Scientist: The target is a tellurite methyltransferase from Planctomycetia, possibly just one domain. Where does the nanobody sit?

Colleague: Against a helix and a neighbouring strand. All structures and binding effects here are computed, with nothing measured.

Scientist: The target sequence is: MSDVLGRETFESIYAGTPAWDIGRPQRALVEVADRVTGTVLDAGCGTGENALFFAGRGHPVLGIDFLEGPIMESRRKAEERGLDAEFARMDALTLLGLDRHFDTVIDSGLFHVFSDEDRARYVAGLAHVTSPGGRLFLL

The starting nanobody, numbered sequentially rather than by antibody convention, is: EVQLVESGGGLVQTGGSLRLSCTASGSILSLLYSGWYRQVPGTQYELVAGIIDAGTTIYEDSVKGRFTISRDNAKNTLYLQMNSLKPEDTGMYYCAGLDIEEAILSWGQGTQVTVSS

Predicted structure:
């Protein structure tokens, strides 16, 4: 039985769409959009709405999430919308080891789910992947 | 947005010590996270040390036991005490700070540390 990950079970779990997945970019993110420059990392991208918003504005984007389901959905949305965004399954606590740097780094609601120790490691990792002179936004 | 200014870099011989300072334009108490990062010639940009406002610290393995990050809230300053310096510690050192209320990570312009043989 695939009730954990089956479509009907999945839709039942998300029938009351989780608060963080509203099918459109977060309002706070839209409010800072004019300050986003260059390449973008969207940490905790979920089903991709924030990442796809910035891809639609012409930014090269990588969205990461720990869960494969959200990543697959993000890729489907990108294809359906004709947007050029990259998505990868990745544990955000491993960002200190990532050999990539971004002009803008965005936390899409992941910061608040960590313990204090994991949160420090996470933020240190976000700073690591931010190019010198780049910016980091926690939403 | 908080402005961060590093100082204290310089030339020092192997085995020597330096103390880096990072002064915030606003209150350093507003920073949830602050840290030191470096770019060593020929290497990637890397974390040196970080501190979250509750005192939890993180250090890159190669500096543990030699470097100490600290905050002095009365002086509005983040410090990095660097002891037992090695040539491989040579690089540009940057201060970073996260203002949780503004949700913005700010960076300083960097201070050069050069460790001679």
């Amino acid at each position: 039985m695939s009730d954990v990950l089956g479509r009907e079970t999945f839709e039942s779990i998300y029938a009351g769409t989780p608060a963080w997945d509203i099918g459109r970019p977060q309002r706070a993110l839209v409010e800072v959009a004019d300050r986003v420059t260059g390449t973008v990392l969207d940490a905790g991208c979920g089903t991709g709405e924030n990442a796809l918003f910035f891809a639609g504005r012409g930014h090269p984007v990588l969205g990461i999430d720990f869960l494969e389901g959200p990543i697959m959905e993000s890729r489907r949305k990108a294809e359906e919308r004709g947007l050029d965004a990259e998505f990868a399954r990745m544990d955000a606590l491993t960002l200190l080891g990532l050999d990539r740097h971004f002009d803008t780094v965005i936390d899409s609601g992941l910061f608040h789910v960590f313990s204090d120790e994991d949160r420090a490691r996470y933020v240190a990792g976000l700073a690591h992947v931010t190019s010198p002179g780049g910016r980091l936004f926690l939403l | 947005e908080v402005q961060l200014v590093e100082s204290g870099g310089g030339l020092v011989q192997t085995g020597g010590s330096l103390r880096l300072s990072c002064t915030a334009s606003g209150s350093i108490l507003s920073l949830l996270y602050s840290g030191w990062y470096r770019q060593v010639p020929g290497t990637q940009y890397e974390l040196v040390a970080g501190i979250i406002d509750a005192g939890t610290t993180i250090y890159e393995d190669s500096v543990k036991g030699r470097f100490t990050i600290s905050r002095d809230n009365a002086k509005n300053t983040l410090y990095l005490q660097m002891n037992s310096l090695k040539p491989e510690d040579t690089g540009m050192y940057y201060c970073a700070g996260l203002d949780i209320e503004e949700a913005i990570l700010s960076w300083g312009q960097g201070t050069q540390v050069t460790v001679s043989s």

If I introduce isoleucine in place of its Leu98 and serine in place of Ala103, does binding go down?

Colleague: No, predicted binding goes up. In CDR3, residue 98 trades target Val123 and Leu138 for Leu136, while residue 103 gives up its backbone bond with target Leu138 and rests against Phe137. Neither swap can be credited alone. Both enter the working design, the baseline for each new step.

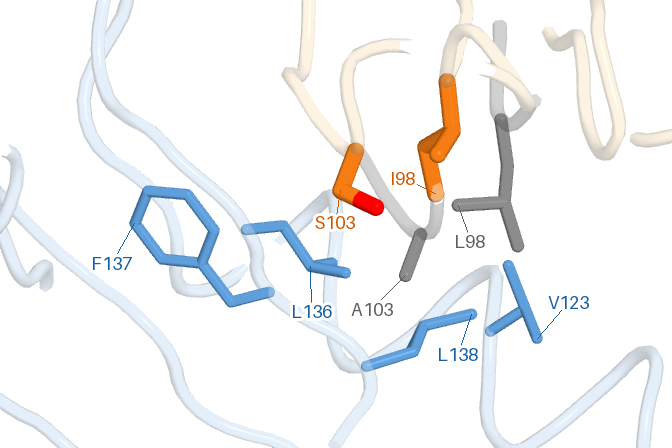
Isoleucine in place of Leu98 and serine in place of Ala103, old side chains gray and new orange, with target Val123, Leu136, Phe137 and Leu138 blue. Only one of the repeated predictions is pictured each time, with dashes for its possible hydrogen bonds; the text goes by what most predictions agree on, which may be fewer bonds.

Scientist: How does serine in place of Asp53 alter the interaction?

Colleague: The predicted interaction is enhanced, so serine stays. Neither residue at this CDR2 position steadily touches the target, suggesting an indirect effect: binder Leu32 now reaches target Leu138, and binder Thr56 meets target Asp116.

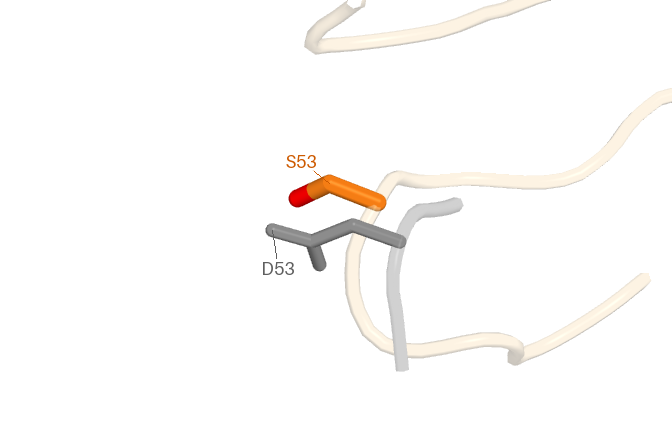
Serine in place of Asp53.

Scientist: What would you anticipate from aspartate in place of Ile52, valine in place of Ile100 and phenylalanine in place of Leu105?

Colleague: A steep predicted decline. Asp52 only grazes target Ala120, where isoleucine packs, and Phe105 loses the backbone bond to target Gly134. Either loss could matter. Residue 100 has no stable contact before or after.

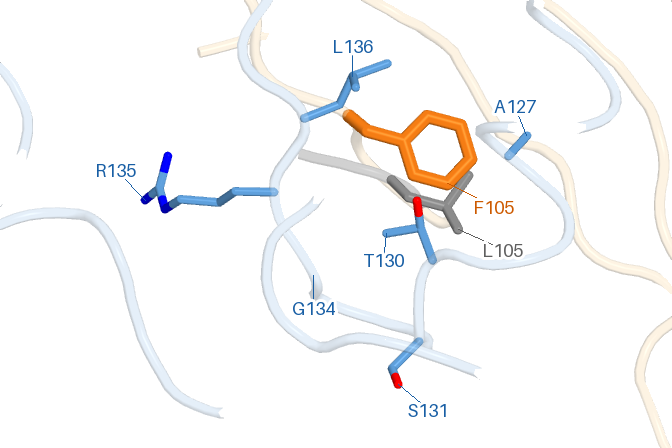
Phenylalanine in place of Leu105, near target Ala127, Thr130 and Gly134.

Scientist: With glycine in place of Leu32 and arginine in place of Ile52, does the binder attach better?

Colleague: No, it is predicted to attach far less well. The swaps remove hydrophobic side chains that touch target Phe111, Leu138 and Ala120, but the new placement is too uncertain to interpret.

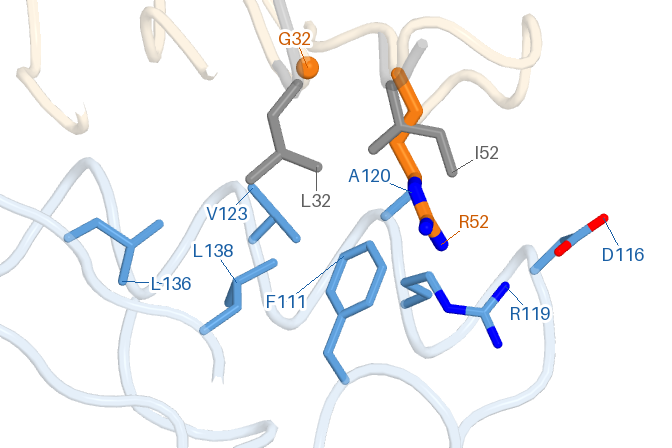
Glycine in place of Leu32 and arginine in place of Ile52, overlaid on the earlier pose near target Phe111 and Ala120.

Scientist: Consider valine in place of Ile52 and phenylalanine in place of Leu105. Do they raise, lower or preserve binding?

Colleague: They lower predicted binding sharply. Val52 still touches target Ala120. Phe105 finds more hydrophobic neighbours but again loses the backbone bond to target Gly134, suggesting that extra packing cannot replace strand pairing.

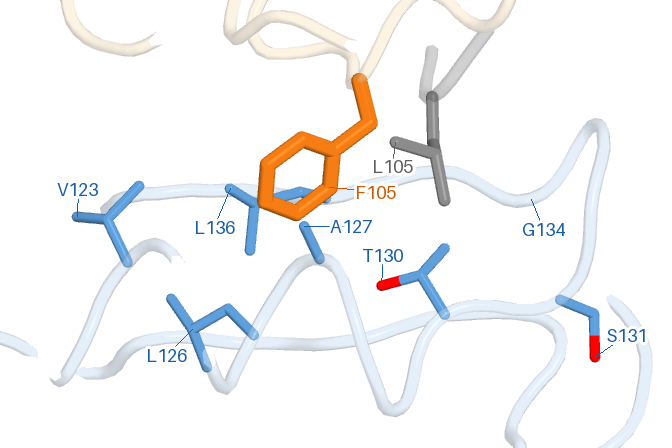
Phenylalanine in place of Leu105, near target Val123, Leu126, Ala127 and Leu136.

Scientist: If I introduce isoleucine in place of Tyr33, does binding go down?

Colleague: Yes, predicted binding drops steeply. This CDR1 residue keeps target Val123 and Ala124 but loses Ala127, and other helix contacts rearrange. The broad ring probably covers the helix better.

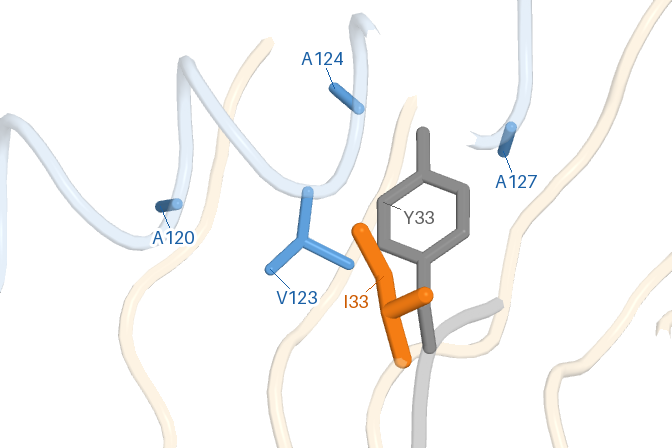
Isoleucine in place of Tyr33, near target Val123, Ala124 and Ala127.

Scientist: How do histidine in place of Tyr33, serine in place of Thr56 and methionine in place of Leu105 alter the interaction?

Colleague: The modelled interaction is greatly diminished. His33 leaves tyrosine's patch for target Phe111 and Arg119, Ser56 lets go of target Asp116, and Met105 loses the backbone bond to target Gly134. Their effects cannot be separated.

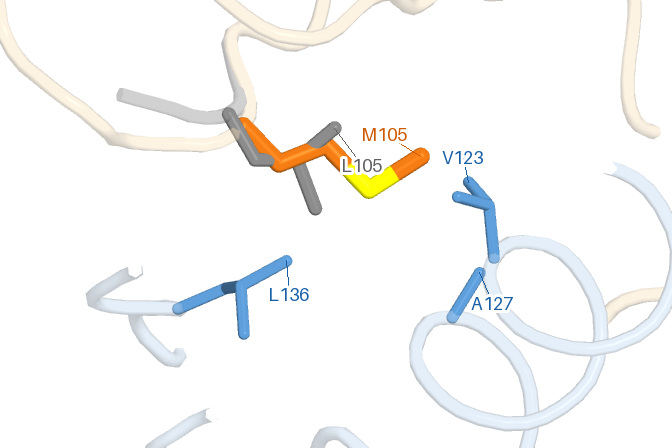
Methionine in place of Leu105, overlaid in the new pose near target Val123, Ala127 and Leu136.

Scientist: What would you anticipate from serine in place of both Thr56 and Glu102?

Colleague: A predicted decline. Ser56 still touches target Asp116, while the backbone of residue 102 keeps its hydrogen bond to target Arg135 but loses Arg35. Removing negative charge near those arginines may contribute.

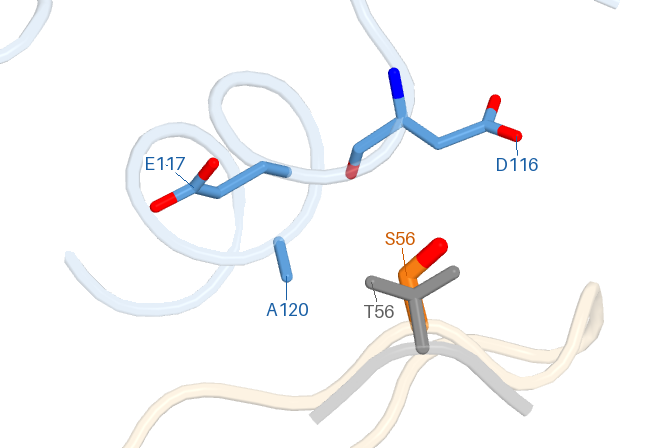
Serine in place of Thr56, near target Asp116, Glu117 and Ala120.

Scientist: With aspartate in place of Ala54, does the binder attach better?

Colleague: No, less well in the prediction. The CDR2 alanine makes no lasting contact, whereas aspartate brings negative charge close to target Asp116, probably causing repulsion.

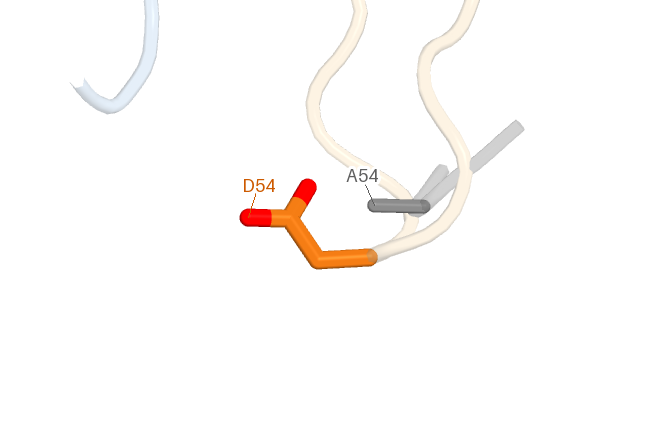
Aspartate in place of Ala54.

Scientist: Consider leucine in place of Glu102. Does it raise, lower or preserve binding?

Colleague: It roughly preserves predicted binding, and the working design keeps glutamate. Like serine, leucine retains the backbone bond to target Arg135 and loses Arg35. So neither that lost bond nor the lost charge readily explains the decline with the paired serines.

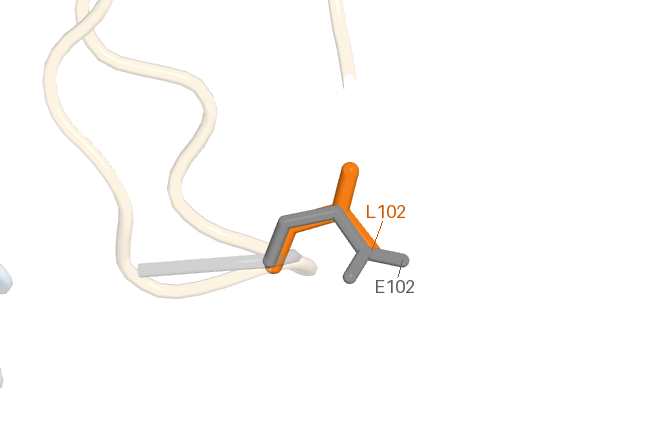
Leucine in place of Glu102.

Scientist: If I introduce tryptophan in place of Ile52, does binding go down?

Colleague: Yes, predicted binding falls sharply. The ring meets target Phe111, Asp116 and Arg119 instead of Ala120. The binder shifts, and its Tyr33 and framework Tyr37 lose their hold on target Ala124. Tryptophan seems too bulky here.

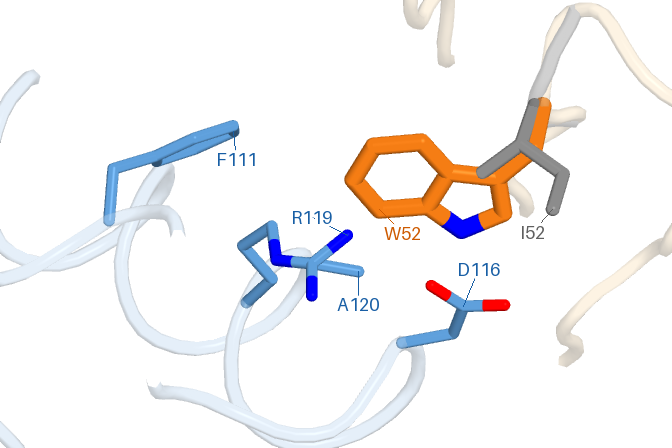
Tryptophan in place of Ile52, overlaid in the new pose near target Phe111, Asp116 and Arg119.

Scientist: How do glutamate in place of Ser103 and threonine in place of Leu105 alter the interaction?

Colleague: The computed interaction is enhanced, and both swaps stay. Glu103 adds a salt bridge to target Arg35, keeping the backbone bond that serine by now makes with target Leu136. Thr105 retains leucine's contacts and extends the backbone pairing to target Gly133. Either gain could help.

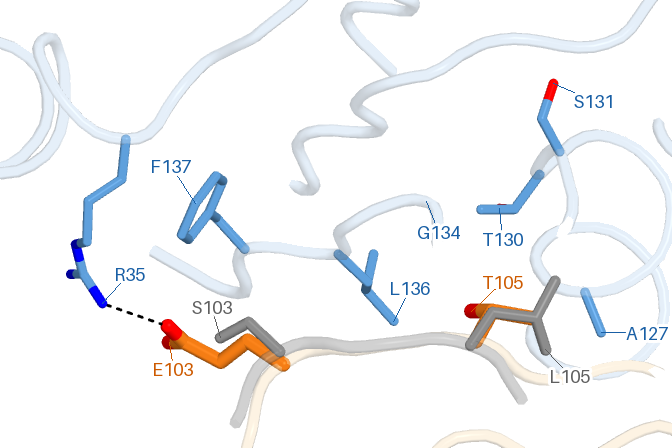
Glutamate in place of Ser103 and threonine in place of Leu105, near target Arg35, Gly134 and Leu136.

Scientist: What would you anticipate from phenylalanine in place of Leu32 and isoleucine in place of Glu103?

Colleague: A large predicted decline. Phe32 keeps target Phe111 and adds Arg119 and Val123. Ile103 touches target Leu136 but forfeits the backbone bond, the salt bridge and contact with target Phe137, which plausibly outweighs that gain.

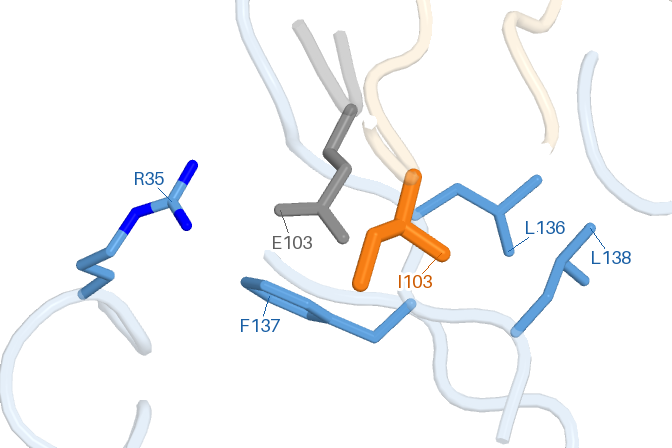
Isoleucine in place of Glu103, near target Arg35, Leu136 and Phe137.

Scientist: With leucine in place of both Ile100 and Ile104, and histidine in place of Thr105, does the binder attach better?

Colleague: No, it is expected to attach far less well. Residue 100 leaves target Leu138, residue 104 leaves target Gly133, and His105 keeps none of threonine's contacts. This step appears to peel CDR3 off the strand.

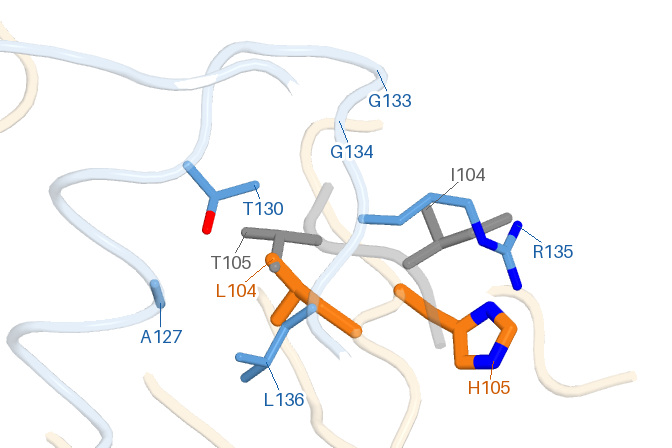
Leucine in place of Ile104 and histidine in place of Thr105, near target Gly133, Gly134 and Leu136.

Scientist: Consider leucine in place of Ile52, serine in place of Glu103 and valine in place of Thr105. Do they raise, lower or preserve binding?

Colleague: They raise predicted binding, and all stay. Leu52 reaches target Arg119 and Val123 as well as Ala120. Ser103 replaces the salt bridge to target Arg35 with a hydrogen bond. Val105, shaped like threonine but nonpolar, adds target Leu136, and the backbone pairing survives. Better packing may explain the gain, though no swap is isolated.

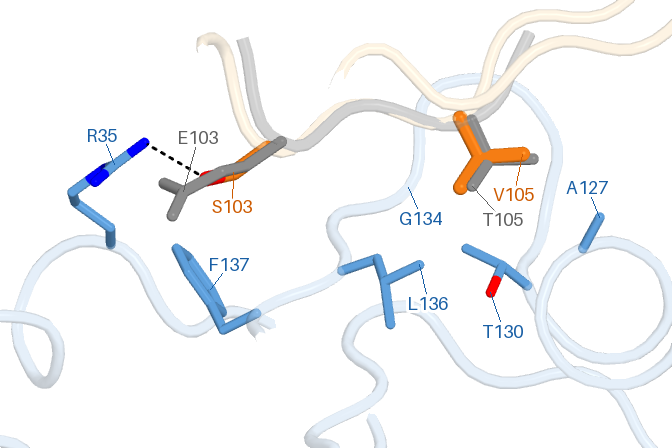
Serine in place of Glu103 and valine in place of Thr105, near target Arg35, Ala127 and Leu136.

Scientist: Which design is best overall?

Colleague: This one, predicted to bind far better than the start, with a confidently modelled interface: EVQLVESGGGLVQTGGSLRLSCTASGSILSLLYSGWYRQVPGTQYELVAGILSAGTTIYEDSVKGRFTISRDNAKNTLYLQMNSLKPEDTGMYYCAGIDIEESIVSWGQGTQVTVSS

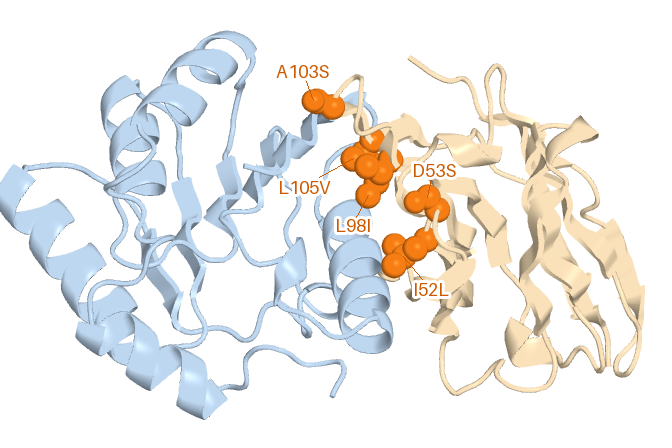
The whole complex, target pale blue and binder pale orange, with side chains changed from the start as orange spheres.

Scientist: What does this target want from a binder?

Colleague: Against its helix, the predictions favor tyrosine at binder position 33 and a medium aliphatic side chain at 52, supported by framework Tyr37 and Leu47. Along its strand, they favor CDR3 backbone pairing, with serine or glutamate at 103 to reach target Arg35, and compact valine or threonine at 105. Those CDR3 preferences are inferred from combined swaps.

They disfavor tryptophan at 52, negative charge at 54 near target Asp116, and swaps that add packing while leaving CDR3 less well paired with target Gly133, Gly134 and Leu136.